The target is deoxyuridine 5'-triphosphate nucleotidohydrolase from Porphyromonas gingivalis.

Target sequence: MKIKIINRSHHPLPTYATSASAGMDLRASIEEPITLLPLERRLIPTGLFIELPVGYEAQIRPRSGLALRHGITLVNSPGTIDADYRGEIGIIMINLSNTPFTIADGERICQLVIARHEQAEWVLTDELADTERGAGGFGHTGKE

Starting binder sequence: EIRVKVKGVSRKRAERIIRKVIRKAKRMERKGYDIFITKEEEDGMELLYIAEGELYLLLLYYRNKVYVRGSESFELAKYLLKLLKQ

Co-folded model of the target and the binder:
Amino acid sequence: MKIKIINRSHHPLPTYATSASAGMDLRASIEEPITLLPLERRLIPTGLFIELPVGYEAQIRPRSGLALRHGITLVNSPGTIDADYRGEIGIIMINLSNTPFTIADGERICQLVIARHEQAEWVLTDELADTERGAGGFGHTGKE
Amino acid sequence: EIRVKVKGVSRKRAERIIRKVIRKAKRMERKGYDIFITKEEEDGMELLYIAEGELYLLLLYYRNKVYVRGSESFELAKYLLKLLKQ
């Protein structure tokens, strides 16, 4: 699928690592290192701007290595980029560890996934069809 | 909050400053202060973090620059700034 991209960073465009990759790593585009203290969150710019086709979203997801080794995740994971958004892709990173973490320019800080989506049309009703599961999500008396 | 960037700092000078700050922090710890110290080195970056409750000091060395963040009332942060002026 072809997607228009503007790159205002000095880093290479993101790429898929293999033909089986679901996402691409995005890099920080920052003039100076950013250090996240414990529980600190910051908006990290990427210098990237995309134009998604209608019917597609982009999802911003944490990198598993940063999550496991450094307690780094995204506040709004997964972040949703709508097809009509034209602003810079910004990454809302948070440090859930008890030690600081420093983001250097060009560091791979998140993963971008392109996904097809649907829009719901509601059919208002007084009843739903019965199923064996019913309202019992976490056993017979799950929260409804 | 203290925020300072100092250019033209050699790695050797930065490491000497870090050692002095750690030594002072350990003296405070022996006097009964609840001091948390971490030091990490990765990819040409050296990071020192020292906290006492809500007071903190952060020193990042990267590409011949030192970046300092810290609580204005933290004595270690004041000490670090003094060392950087020498």

All structures and binding outcomes described here are computed predictions, not measurements.

The first variant introduces A14V and F36K into the binder. A14, in the first helix, has no lasting contact with the target, whereas F36, in strand 2, rests against target T99. The variant ranks better and becomes the template, the design on which further replacements are made. Neither new residue holds a steady contact, so the interface does not explain the gain, although the ring at 36 appears dispensable.

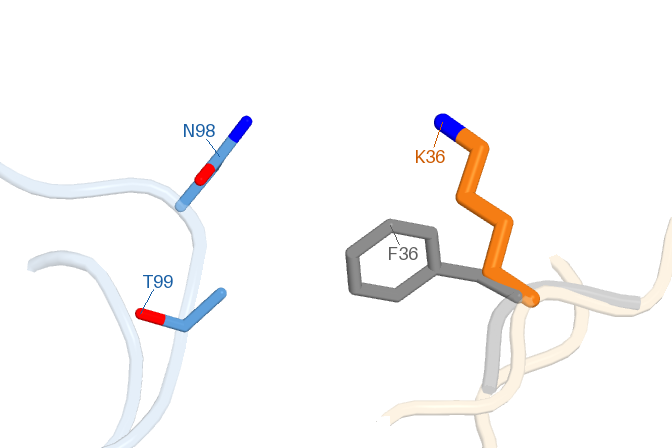
F36K near target N98 and T99, with the old side chain in gray, the new one in orange and target residues in blue. Only one of the repeated predictions is pictured each time, with dashes for its possible hydrogen bonds; some don't hold up in repeat predictions, and the text doesn't count them.

The next variant combines K5Y and L47Y. In strand 1, K5 forms a salt bridge with target E32; in strand 3, L47 lies against target P100. Predicted binding is greatly reduced, and the template stands. No reliable arrangement of the complex emerges. Loss of the charge pair, crowding by a ring at 47, or both could be responsible.

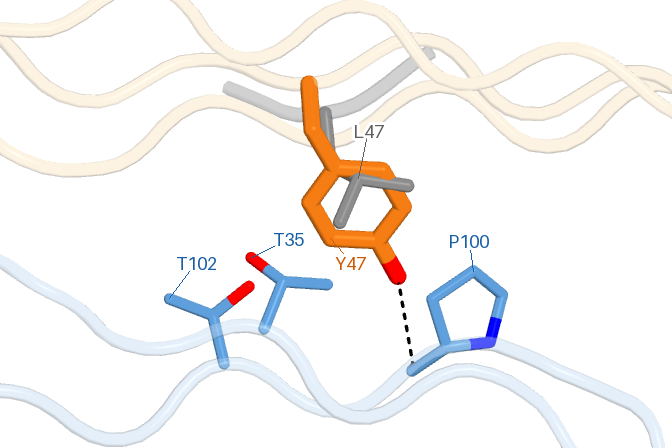
L47Y with target T35, P100 and T102.

L47F is then paired with Y56N, which replaces a strand 4 tyrosine resting on target L37. This variant ranks worse and is set aside. F47 retains the leucine's contact with target P100, but N56 hardly reaches L37. Uncovering that hydrophobic side chain is a plausible cost, though the phenylalanine may also contribute.

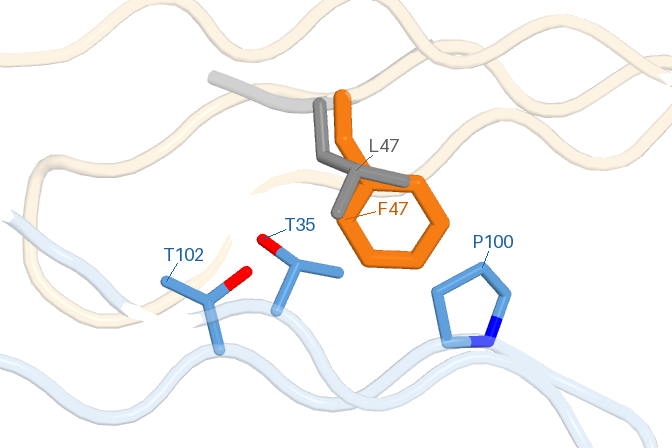
L47F with target T35, P100 and T102.

T38V, D43N and L47Q are introduced together. T38, in strand 2, only grazes target T99, the loop residue D43 makes no steady contact, and L47 meets target P100. The combination is predicted to stabilize the complex and becomes the template. V38 settles against T99, while Q47 hydrogen bonds to the backbone of P100 and to target T102; N43 remains out of contact. An amide can satisfy polar groups that leucine cannot, which may explain the gain, but no replacement is tested alone.

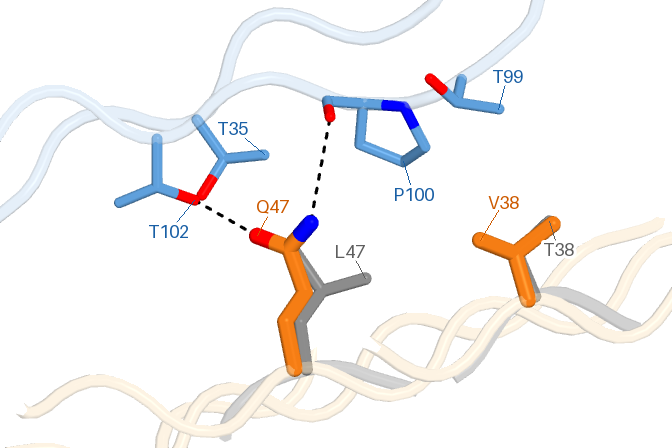
L47Q and T38V with target T35, T99, P100 and T102.

Next come I2V, at a strand 1 position without target contact, and M45I, in strand 3, where methionine lies across target T102 and A104. Predicted binding is reduced, so neither is kept. I45 retains these partners and adds target P33. However, binder Q47 now rests against target P100 without its backbone hydrogen bond, and binder V38 and L60 lose target T99 and P33, respectively. The binder may be sitting slightly differently.

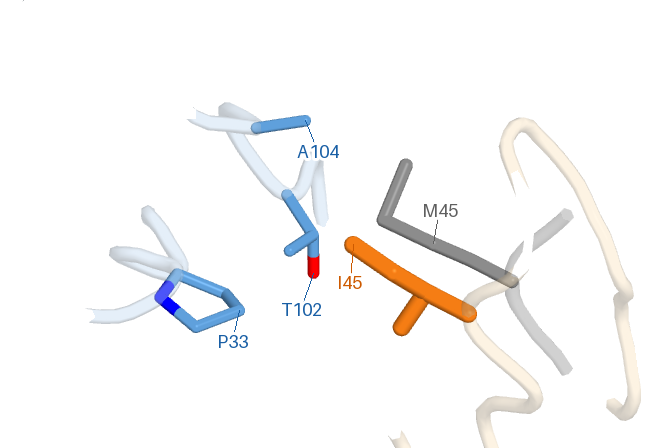
M45I with target P33, T102 and A104.

M45I is tried again with A51K, whose strand 3 alanine makes no steady target contact. Predicted binding is essentially unchanged, and the template is retained. I45 covers target T102 and A104 as methionine does; binder L60 again loses target P33, while binder E42 gains a hydrogen bond to target H70. Isoleucine thus seems tolerable in some settings, without evident advantage.

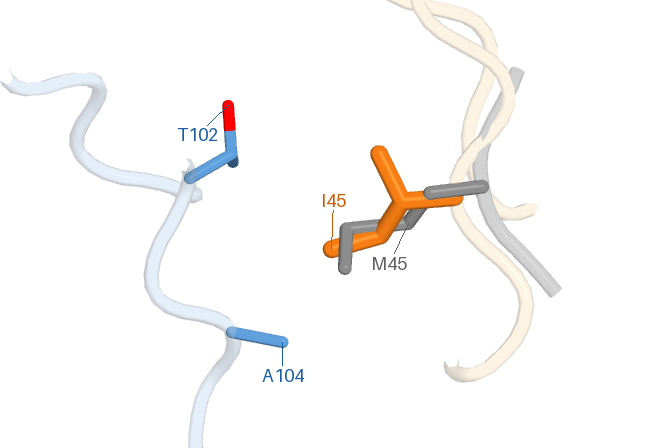
M45I with target T102 and A104.

Another variant carries E42Y and Y67Q. E42, in strand 2, skims target H70, while Y67, in strand 5, hydrogen bonds to target E32 and lies against P33. The pair is predicted to destabilize the complex severely and is discarded. Y42 only brushes target F101 and T102, and Q67 has little contact with E32 or P33. New contacts from binder K36 to target N98 and binder M45 to P33 do not compensate. Glutamine probably lacks the broad face that an aromatic ring offers proline.

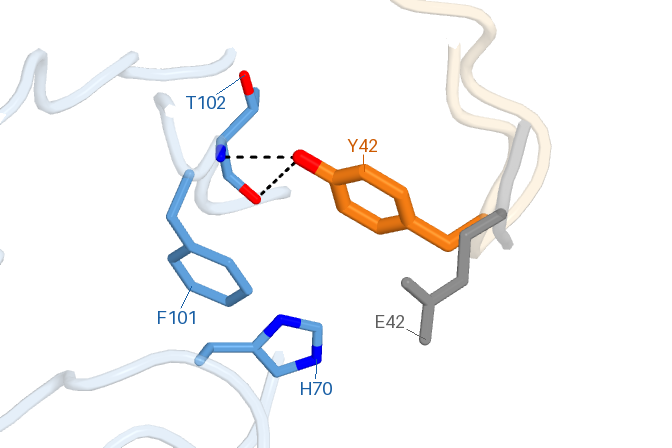
E42Y with target H70, F101 and T102.

Y67W and R69K both alter strand 5. Beside Y67 and its contacts with target E32 and P33, R69 hydrogen bonds to the target backbone at T35, leans on L37 and forms a salt bridge with target E40. The variant ranks far worse, leaving the template in place. W67 preserves the tyrosine's interactions, but K69 holds none of the arginine's. Positive charge alone appears insufficient, perhaps because the guanidinium group can bridge several acceptors.

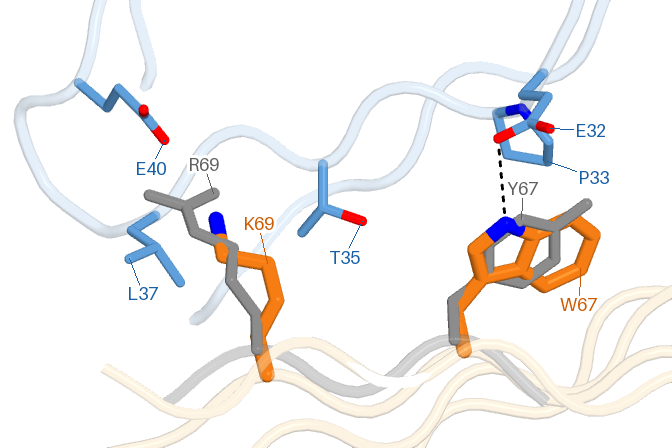
Y67W and R69K with target E32, P33, T35, L37 and E40.

R69M alters the same arginine, together with Y62Q, at a strand 4 tyrosine that contacts target P33. Predicted binding falls sharply, and the pair is dropped. The binder cannot be placed with confidence. Methionine cannot reproduce the arginine's polar bonds, and glutamine removes a ring from the proline, so either may be at fault.

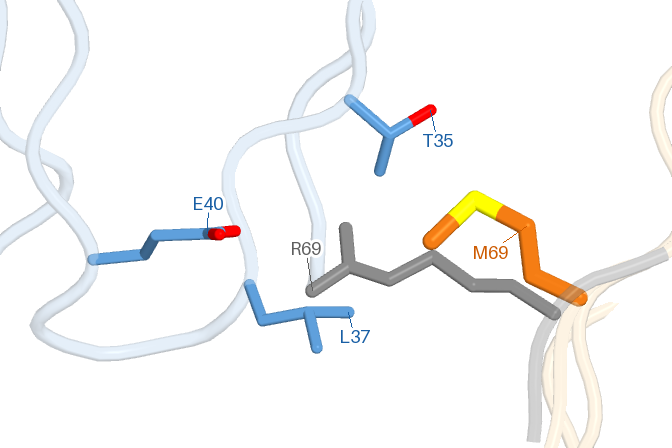
R69M with target T35, L37 and E40.

In strand 3, Q47Y replaces the hydrogen-bonding partner of target P100 and T102, and Y49V a ring spanning target L37 and P100. This variant ranks much worse and is not retained. Its binding mode is uncertain, as with the earlier tyrosine at 47. That position may poorly accommodate a large ring, although shrinking residue 49 could also leave a gap.

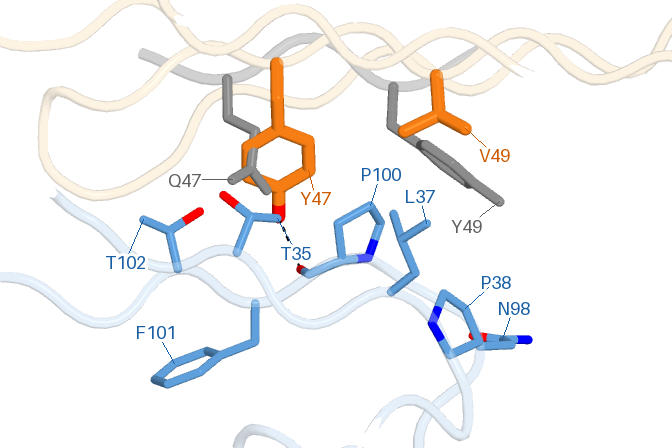
Q47Y and Y49V with target T35, L37, P38, N98, P100, F101 and T102.

I17V shortens a first-helix residue without target contact, and L58V a strand 4 residue touching target T35 and P100. Predicted binding is improved, making this the new template. V58 contacts only P100, while binder Y49 gains target T99 and binder E42 hydrogen bonds to target H70. The smaller side chain may let the sheet settle more favorably, though an indirect effect of I17V is equally possible.

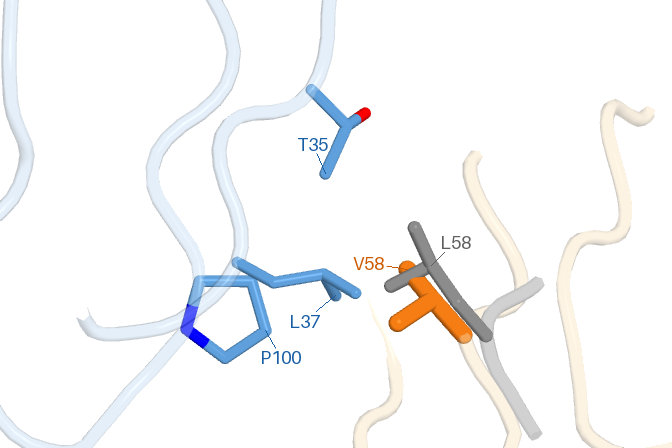
L58V with target T35, L37 and P100.

On this template, M45I and Y67W revisit the methionine at target T102 and A104 and the tyrosine at target E32 and P33. Together they are predicted to destabilize the complex, and are not adopted. W67 keeps both partners, but I45 touches only T102. Losing A104 may account for the decline.

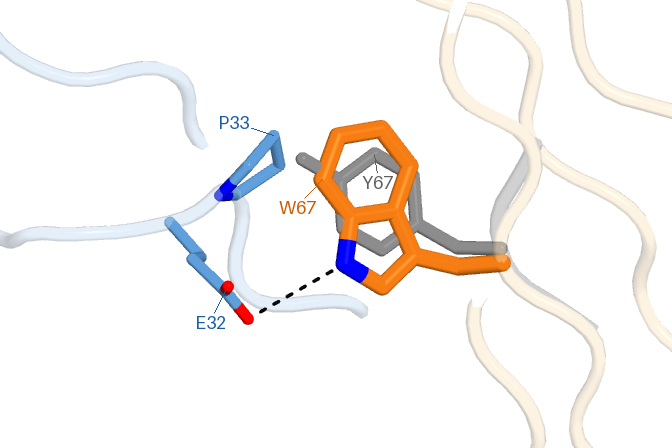
Y67W with target E32 and P33.

Y67W next accompanies V14A and I50V, in the first helix and strand 3, where neither existing residue contacts the target steadily. The variant ranks about level with the template, which is kept. W67 again hydrogen bonds to target E32 and covers P33. Tryptophan therefore seems an adequate substitute, which points toward the accompanying replacements in its earlier losses.

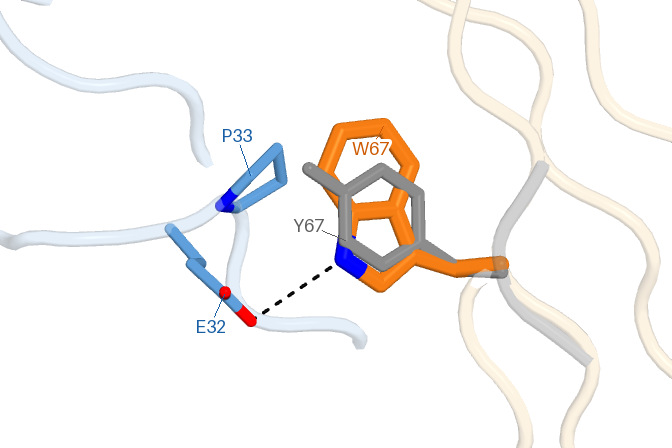
Y67W with target E32 and P33.

E42K and Y62R place positive charges where glutamate bonds to target H70 and tyrosine contacts target P33 and A104. Predicted binding is strongly reduced, and both are rejected. K42 merely grazes target F101, and R62 scarcely meets P33; binder Y49 and V58 also lose target T99 and P100, respectively. Removing a hydrogen-bond acceptor and an aromatic surface together probably loosens the wider interface.

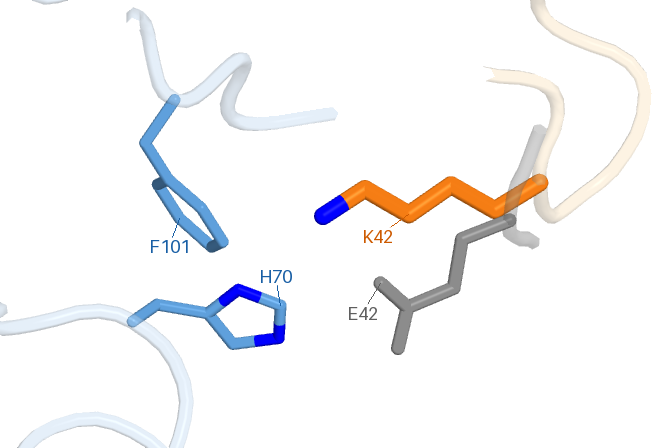
E42K with target H70 and F101.

A further variant combines E40S, L60Q and Y67W. Binder E40, in strand 2, lightly touches target T99; L60, in strand 4, sits against target P33 and T102; and Y67 engages target E32 and P33. It ranks far below the template and is discarded. No dependable complex is modelled. Since W67 is tolerated elsewhere, a polar group at the hydrophobic position 60 is the likelier cause, although E40S cannot be excluded.

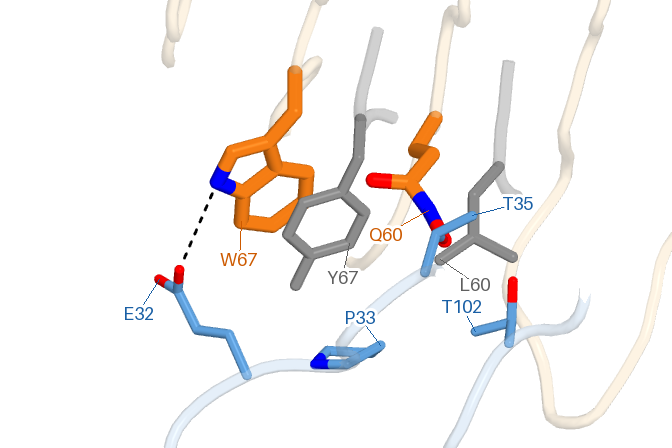
L60Q and Y67W with target E32, P33, T35 and T102.

E42D shortens the partner of target H70, and M45L replaces the methionine across target T102 and A104. Predicted binding is reduced, so the template remains. D42 makes no steady contact, and L45 retains only T102. Both side chains may simply lack the necessary reach.

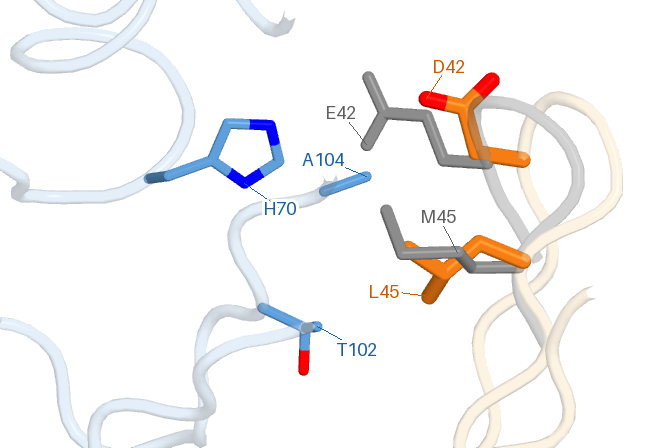
M45L and E42D with target H70, T102 and A104.

The best design overall is the template established by I17V and L58V, which also carries A14V, F36K, T38V, D43N and L47Q. It ranks far better than the starting binder, and its interface is predicted with confidence. In this model, binder K36 also hydrogen bonds to the backbone of target N98.

Final binder sequence: EIRVKVKGVSRKRVERVIRKVIRKAKRMERKGYDIKIVKEEENGMEQLYIAEGELYLVLLYYRNKVYVRGSESFELAKYLLKLLKQ

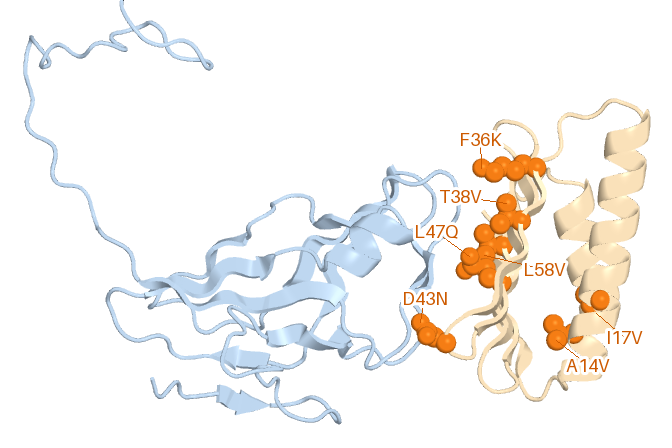
The final complex, with the target in pale blue, the binder in pale orange and side chains that differ from the start as orange spheres.

Against this target, the predictions favor a sheet that covers the exposed P33, L37 and P100 while satisfying neighboring polar groups. On the binder, the hydrophobic surface comes from tyrosines at 49, 56 and 62, leucine at 60, valines at 38 and 58, and a long, flexible methionine at 45. The favored polar contacts join binder R69 to target E40 and the T35 backbone, binder Q47 to target T102 and the P100 backbone, and binder E42 to target H70. Target E32 is best met by lysine at 5 and a hydrogen-bonding aromatic residue, tyrosine or tryptophan, at 67.

The predictions disfavor replacing R69, even with lysine, placing rings at 47, substituting E42, or exchanging the side chains at 56, 60, 62 and 67 for nonaromatic polar ones. Branched residues at 45 offer no predicted benefit. Because every variant combines replacements, these preferences for individual positions remain inferences.